# A minibinder for the F-type ATPase delta subunit

The target is F-type ATPase subunit delta from an unclassified Candidatus Saccharibacteria organism.

Target sequence: MPSRLSRRKLSSYVAKQLVNDNQQIIDELAALLIDEGREREADLLIKDVENQLVELGVMVVTVESAHGIDDSLKHKIKEIFPKTTVFIREIIDPELIAGCRITTPSQVLDQTVAKKLNNLKTMRV

Starting binder: NRIRYYVIDKNGKSASLGEPEDFSNPPKVEKEEEEEEEEEIDESEILLAYLVLFMKDYLKEKEKELLN

Predicted complex (target, then binder):
Amino acid sequence: MPSRLSRRKLSSYVAKQLVNDNQQIIDELAALLIDEGREREADLLIKDVENQLVELGVMVVTVESAHGIDDSLKHKIKEIFPKTTVFIREIIDPELIAGCRITTPSQVLDQTVAKKLNNLKTMRV
Amino acid sequence: NRIRYYVIDKNGKSASLGEPEDFSNPPKVEKEEEEEEEEEIDESEILLAYLVLFMKDYLKEKEKELLN
């Protein structure tokens, strides 16, 4: 029975290949998506891969702040994600007055709003 | 808006990857030439960071090549 890999199984495989130095995995993934006519799933697949990377100890986050990352913010990120490799995409937005927004694969931490969750470890399930 | 890329490894070491450029060039990370004896991030993690941070762009480019 021809059973294509589910997006969940595929994203898990891709994440494991990435952390194991298979740099050709992206070429293989592109070929697979085209061959199966699944090009439109790419954005969802990438998001799923980022979620799977969390379980492998790699956290991809986006940090929006008015001033950029300083030593205080670096320290907070290290506290939020201890023992985790963190890849950060920093967006400096001068229209932010204060604070920062930290977006992870599964949750948004928004410290620019007064109603903030006071649990920096709310990245659980 | 300005976009910059940054890595913090599991040991708390950090490095700036700078700003994104045309991803058709190989990722290149030059170590800071300061007295960096304190903090060095393994080059393989830097390359992984580039692959992961730009995965969407890489994937789109490869799909475009194959659809020609």

Every structure described here, and every gain, loss or lack of change in binding, is computed rather than measured.

## The face of the binder's helix

Round 1 combines the binder mutations D9E and L48W. Asp9 only grazes target Thr84 and Thr85, while Leu48, on the helix, rests against target Leu18, Val19 and Phe87. The variant is expected to be a much weaker binder, and no reliable complex emerges. Tryptophan may be too bulky for this hydrophobic site, although D9E could also contribute.

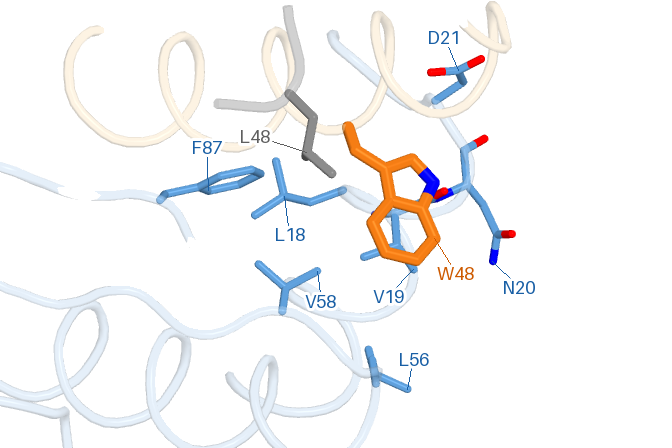
L48W beside target Leu18, Val19 and Phe87, with the old side chain gray, the new one orange and the target's residues blue. These views use one predicted model apiece and draw its polar contacts as dashes; only those that persist from model to model count as bonds in the text.

Round 2 makes L59E and E63D. Binder Leu59 lies among target Ile26, Leu29, Ala30, Leu33, Ala42 and Ile46, and Glu63 meets target Ala30 and Ile34. A much weaker binder is expected, and its position on the target is uncertain. Burying a carboxylate in the nonpolar pocket around Leu59 is probably costly, but the mutations are not tested separately.

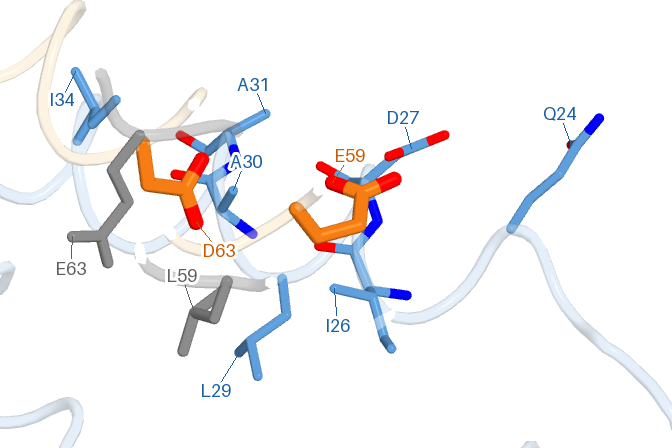
L59E and E63D near target Ile26, Leu29, Ala30 and Ile34.

## The paired strand and the neighbouring helix

Round 3 tries I8K on the binder's first strand. Ile8 touches target Ile77, Lys78 and Ile88, and its backbone hydrogen-bonds to that of target Val86. This design is expected to be a far weaker binder and cannot be placed reliably. Lysine likely suits neither the hydrophobic isoleucines nor the like charge of Lys78.

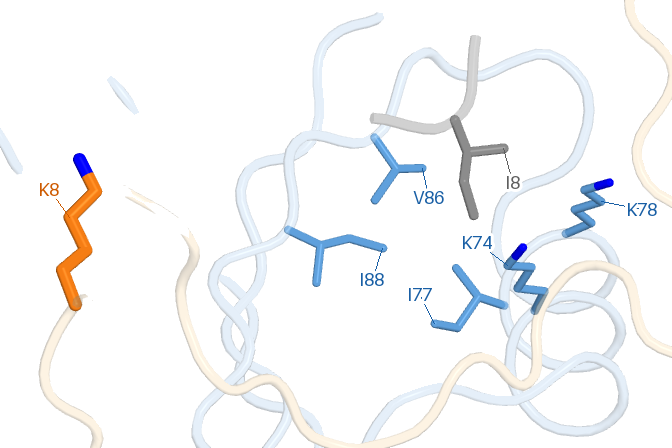
I8K among target Ile77, Lys78, Val86 and Ile88.

Round 4 introduces L53I where the binder's helix leans on target Phe87. The expectation is a much weaker binder. No trustworthy contacts are available to explain it, though isoleucine branches closer to the backbone than leucine and may fit this helical position poorly.

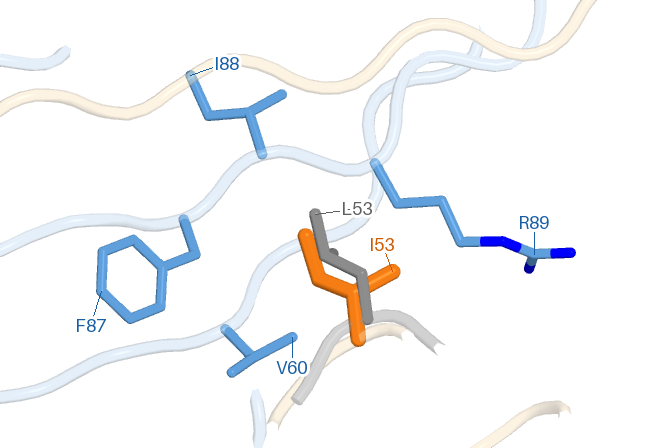
L53I near target Val60, Phe87 and Arg89.

Round 5 tests Y6K. Binder Tyr6 lies against target Lys74 and Ile88 and pairs with the Ile88 backbone. The result is expected to be a far weaker binder, with no well-defined complex. Losing the ring's flat surface and placing a positive charge beside Lys74 are both plausible causes.

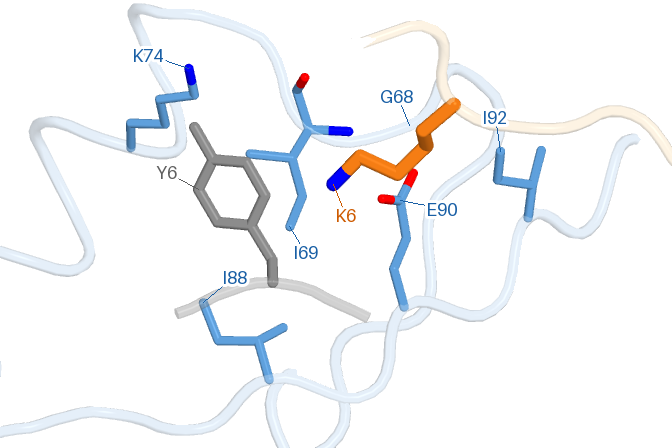
Y6K near target Lys74, Ile88 and Glu90.

Round 6 brings together Y6F, L51Y and L53V. Binder Tyr6 contacts target Lys74 and Ile88, Leu51 contacts target Leu18 and Gln23, and Leu53 contacts target Phe87. A weaker binder is expected. Its placement is unresolved, so the loss cannot be assigned to the missing hydroxyl, the added ring or the shorter valine.

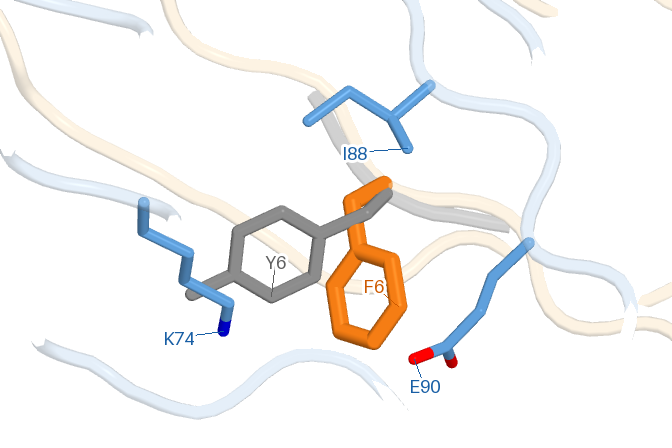
Y6F beside target Lys74, Ile88 and Glu90.

Round 7 makes E63A, where the binder's glutamate rests on target Ala30 and Ile34. This variant is expected to be a much weaker binder, and the starting design remains the parent sequence. The new contacts are uncertain, but glutamate's methylene groups may provide packing that alanine is too short to supply.

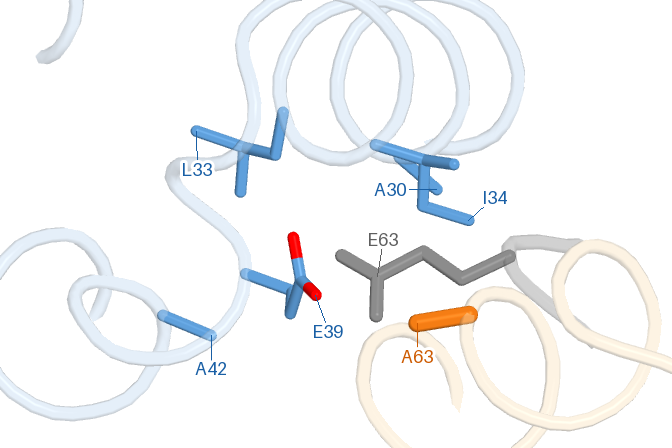
E63A near target Ala30, Ile34 and Glu39.

## Around target Lys74 and the end of the binder's helix

Round 8 places S14I on the binder's second strand, where serine makes only glancing contact with target Lys74. The variant is expected to be a stronger binder and becomes the parent sequence. Ile14 reaches target Asp71, Lys74 and His75, and binder Ile8 also meets Lys74. The added packing probably outweighs losses elsewhere, including the salt bridge from binder Lys56 to target Asp43.

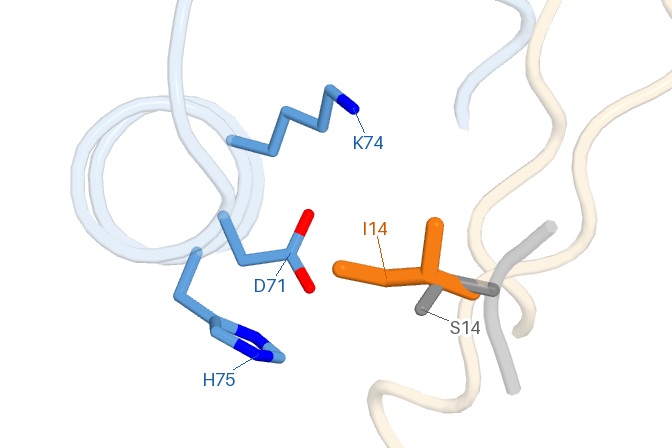
S14I beside target Asp71, Lys74 and His75.

Round 9 pairs Y6H with E63I. In the parent sequence, Tyr6 touches target Lys74, Ile88 and Glu90, while Glu63 now only brushes target Glu39 and Arg40. A stronger binder is expected, and both mutations are carried forward. His6 keeps the strand pairing and hydrogen-bonds to Glu90, while Ile63 settles on target Ala30 and Ile34. A polar ring beside charged residues and a hydrocarbon on a nonpolar patch both seem well matched, and either could account for the gain.

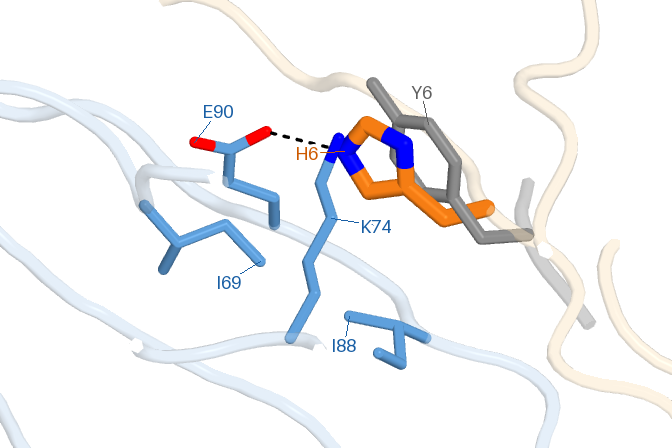
Y6H near target Lys74, Ile88 and Glu90.

Round 10 applies K60L to a binder lysine that forms a salt bridge with target Asp43. The variant is expected to bind about as well as the parent sequence and is not kept. Leu60 makes no lasting target contact, while binder Lys56 now touches Asp43, perhaps compensating for the lost bridge.

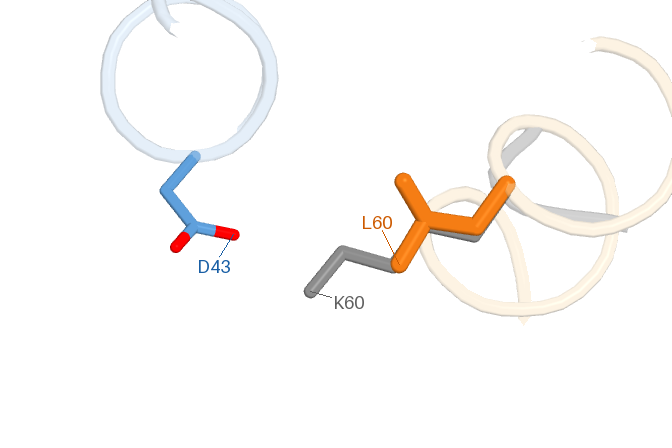
K60L near target Asp43.

Round 11 combines H6Y, I14S and L67K. Binder His6 hydrogen-bonds to target Glu90, Ile14 rests on target Lys74, and Leu67 touches target Ile34. Together they are expected to give a much weaker binder. Tyr6 retains the hydrogen bond, and Lys67 keeps its Ile34 contact while adding a salt bridge to target Glu39, but Ser14 merely skims target Lys78. Given round 8, lost packing at position 14 probably contributes.

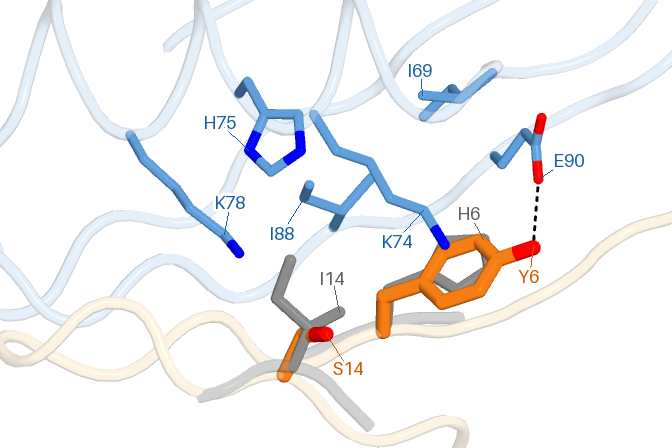
H6Y and I14S near target Lys74, Lys78, Ile88 and Glu90.

## Along the target strand from Phe87 to Ile92

Round 12 makes R4Q and L53A. Binder Arg4 pairs with the backbone of target Glu90 and lies against Glu90 and Ile92. Binder Leu53 touches target Phe87 and Arg89, and its backbone hydrogen-bonds to the latter. The design is expected to be a far weaker binder, without a dependable bound arrangement. Either shorter side chain may leave this strand less well covered.

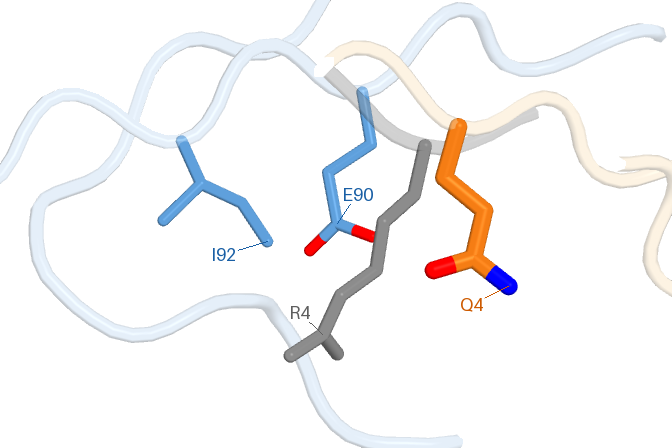
R4Q beside target Glu90 and Ile92.

Round 13 tries Y5V, where the binder's tyrosine lies against target Arg89. A much weaker binder is expected, and the complex is poorly defined. Valine generally suits strands, so the likelier cause is the loss of a broad aromatic surface against the arginine.

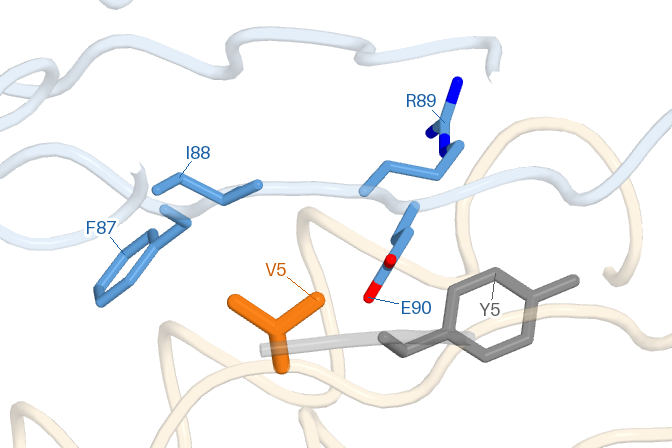
Y5V near target Phe87 and Arg89.

Round 14 joins R4A with A49K. Binder Arg4 contacts target Glu90 and Ile92, and Ala49 sits against target Phe87. This pair is expected to yield a far weaker binder, for which no convincing placement appears. Lysine may crowd Phe87, or alanine may forfeit the arginine's packing and its attraction to Glu90.

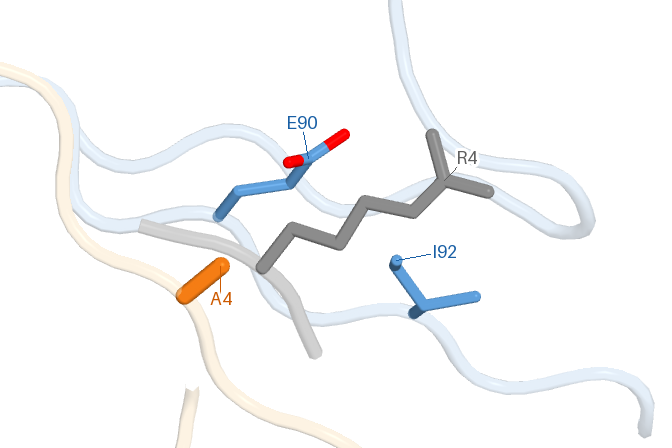
R4A beside target Glu90 and Ile92.

## The helix flanks and the second strand

Round 15 introduces E45V, L51R and K60L. Binder Glu45 lightly touches target Thr85 and Phe87, Leu51 rests on target Leu18, and Lys60 forms its salt bridge with target Asp43. The combination is expected to be a stronger binder and becomes the parent sequence. Arg51 extends across target Leu18, Gln23 and Ile26 and hydrogen-bonds to the Gln23 backbone, whereas Val45 and Leu60 scarcely reach the target. Arginine's long stem and polar tip offer a plausible explanation, especially as K60L alone is neutral, but no variant isolates L51R.

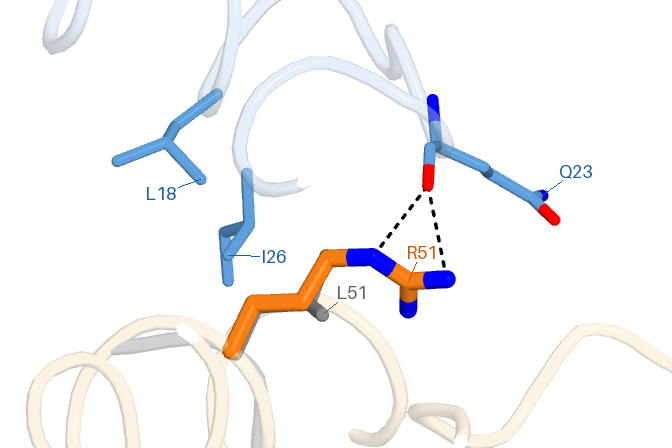
L51R beside target Leu18, Gln23 and Ile26.

Round 16 tests I14H, A49V and I63D. Binder Ile14 touches target Lys74, Ala49 touches target Phe87, and Ile63 touches target Ala30, Ile34 and Glu39. The outcome is expected to be a much weaker binder. His14 keeps contact with Lys74 and hydrogen-bonds to it, and Val49 still meets Phe87, but Asp63 retains only Glu39. Exchanging nonpolar packing for neighbouring negative charges probably hurts, though the other mutations may share responsibility.

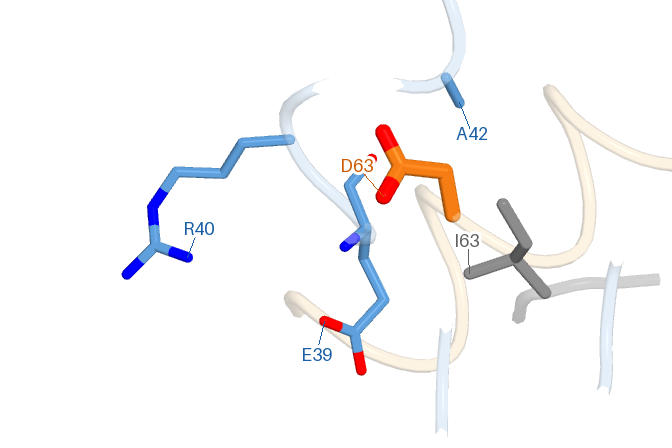
I63D near target Glu39, Arg40 and Ala42.

## The interface as a whole

The best design comes from round 15 and carries Y6H, S14I, E45V, L51R, K60L and E63I. It is expected to be a much stronger binder than the starting design.

Final binder: NRIRYHVIDKNGKIASLGEPEDFSNPPKVEKEEEEEEEEEIDESVILLAYRVLFMKDYLLEKIKELLN

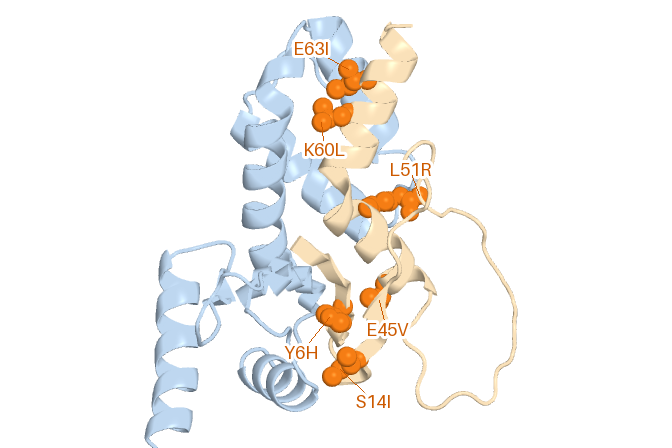
The final complex, with the target pale blue, the binder pale orange and the side chains that differ from the start as orange spheres.

The predictions favor a binder that pairs a strand with the target backbone from Val86 to Ile92, through binder positions 2, 4, 6 and 8. They prefer rings at 5 and 6, such as Tyr5 and His6, and hydrophobic side chains at 8 and 14. Ile14, against target Lys74, is the only gain traced to a single mutation. Arg4 also seems worth keeping, although it is only replaced alongside other residues.

On the binder's helix, the predictions favor Leu48, Ala49 and Leu53 around target Phe87, Leu59 in the nonpolar pocket, Ile63 against target Ala30 and Ile34, and Arg51 reaching target Gln23. Much of this support comes from combined mutations, and the salt bridge from binder Lys60 appears dispensable. Single mutations argue against lysine at 6 or 8, valine at 5, isoleucine at 53 and alanine at 63. Less directly, the predictions also disfavor larger side chains at 48 and 49, glutamate at 59 and aspartate at 63.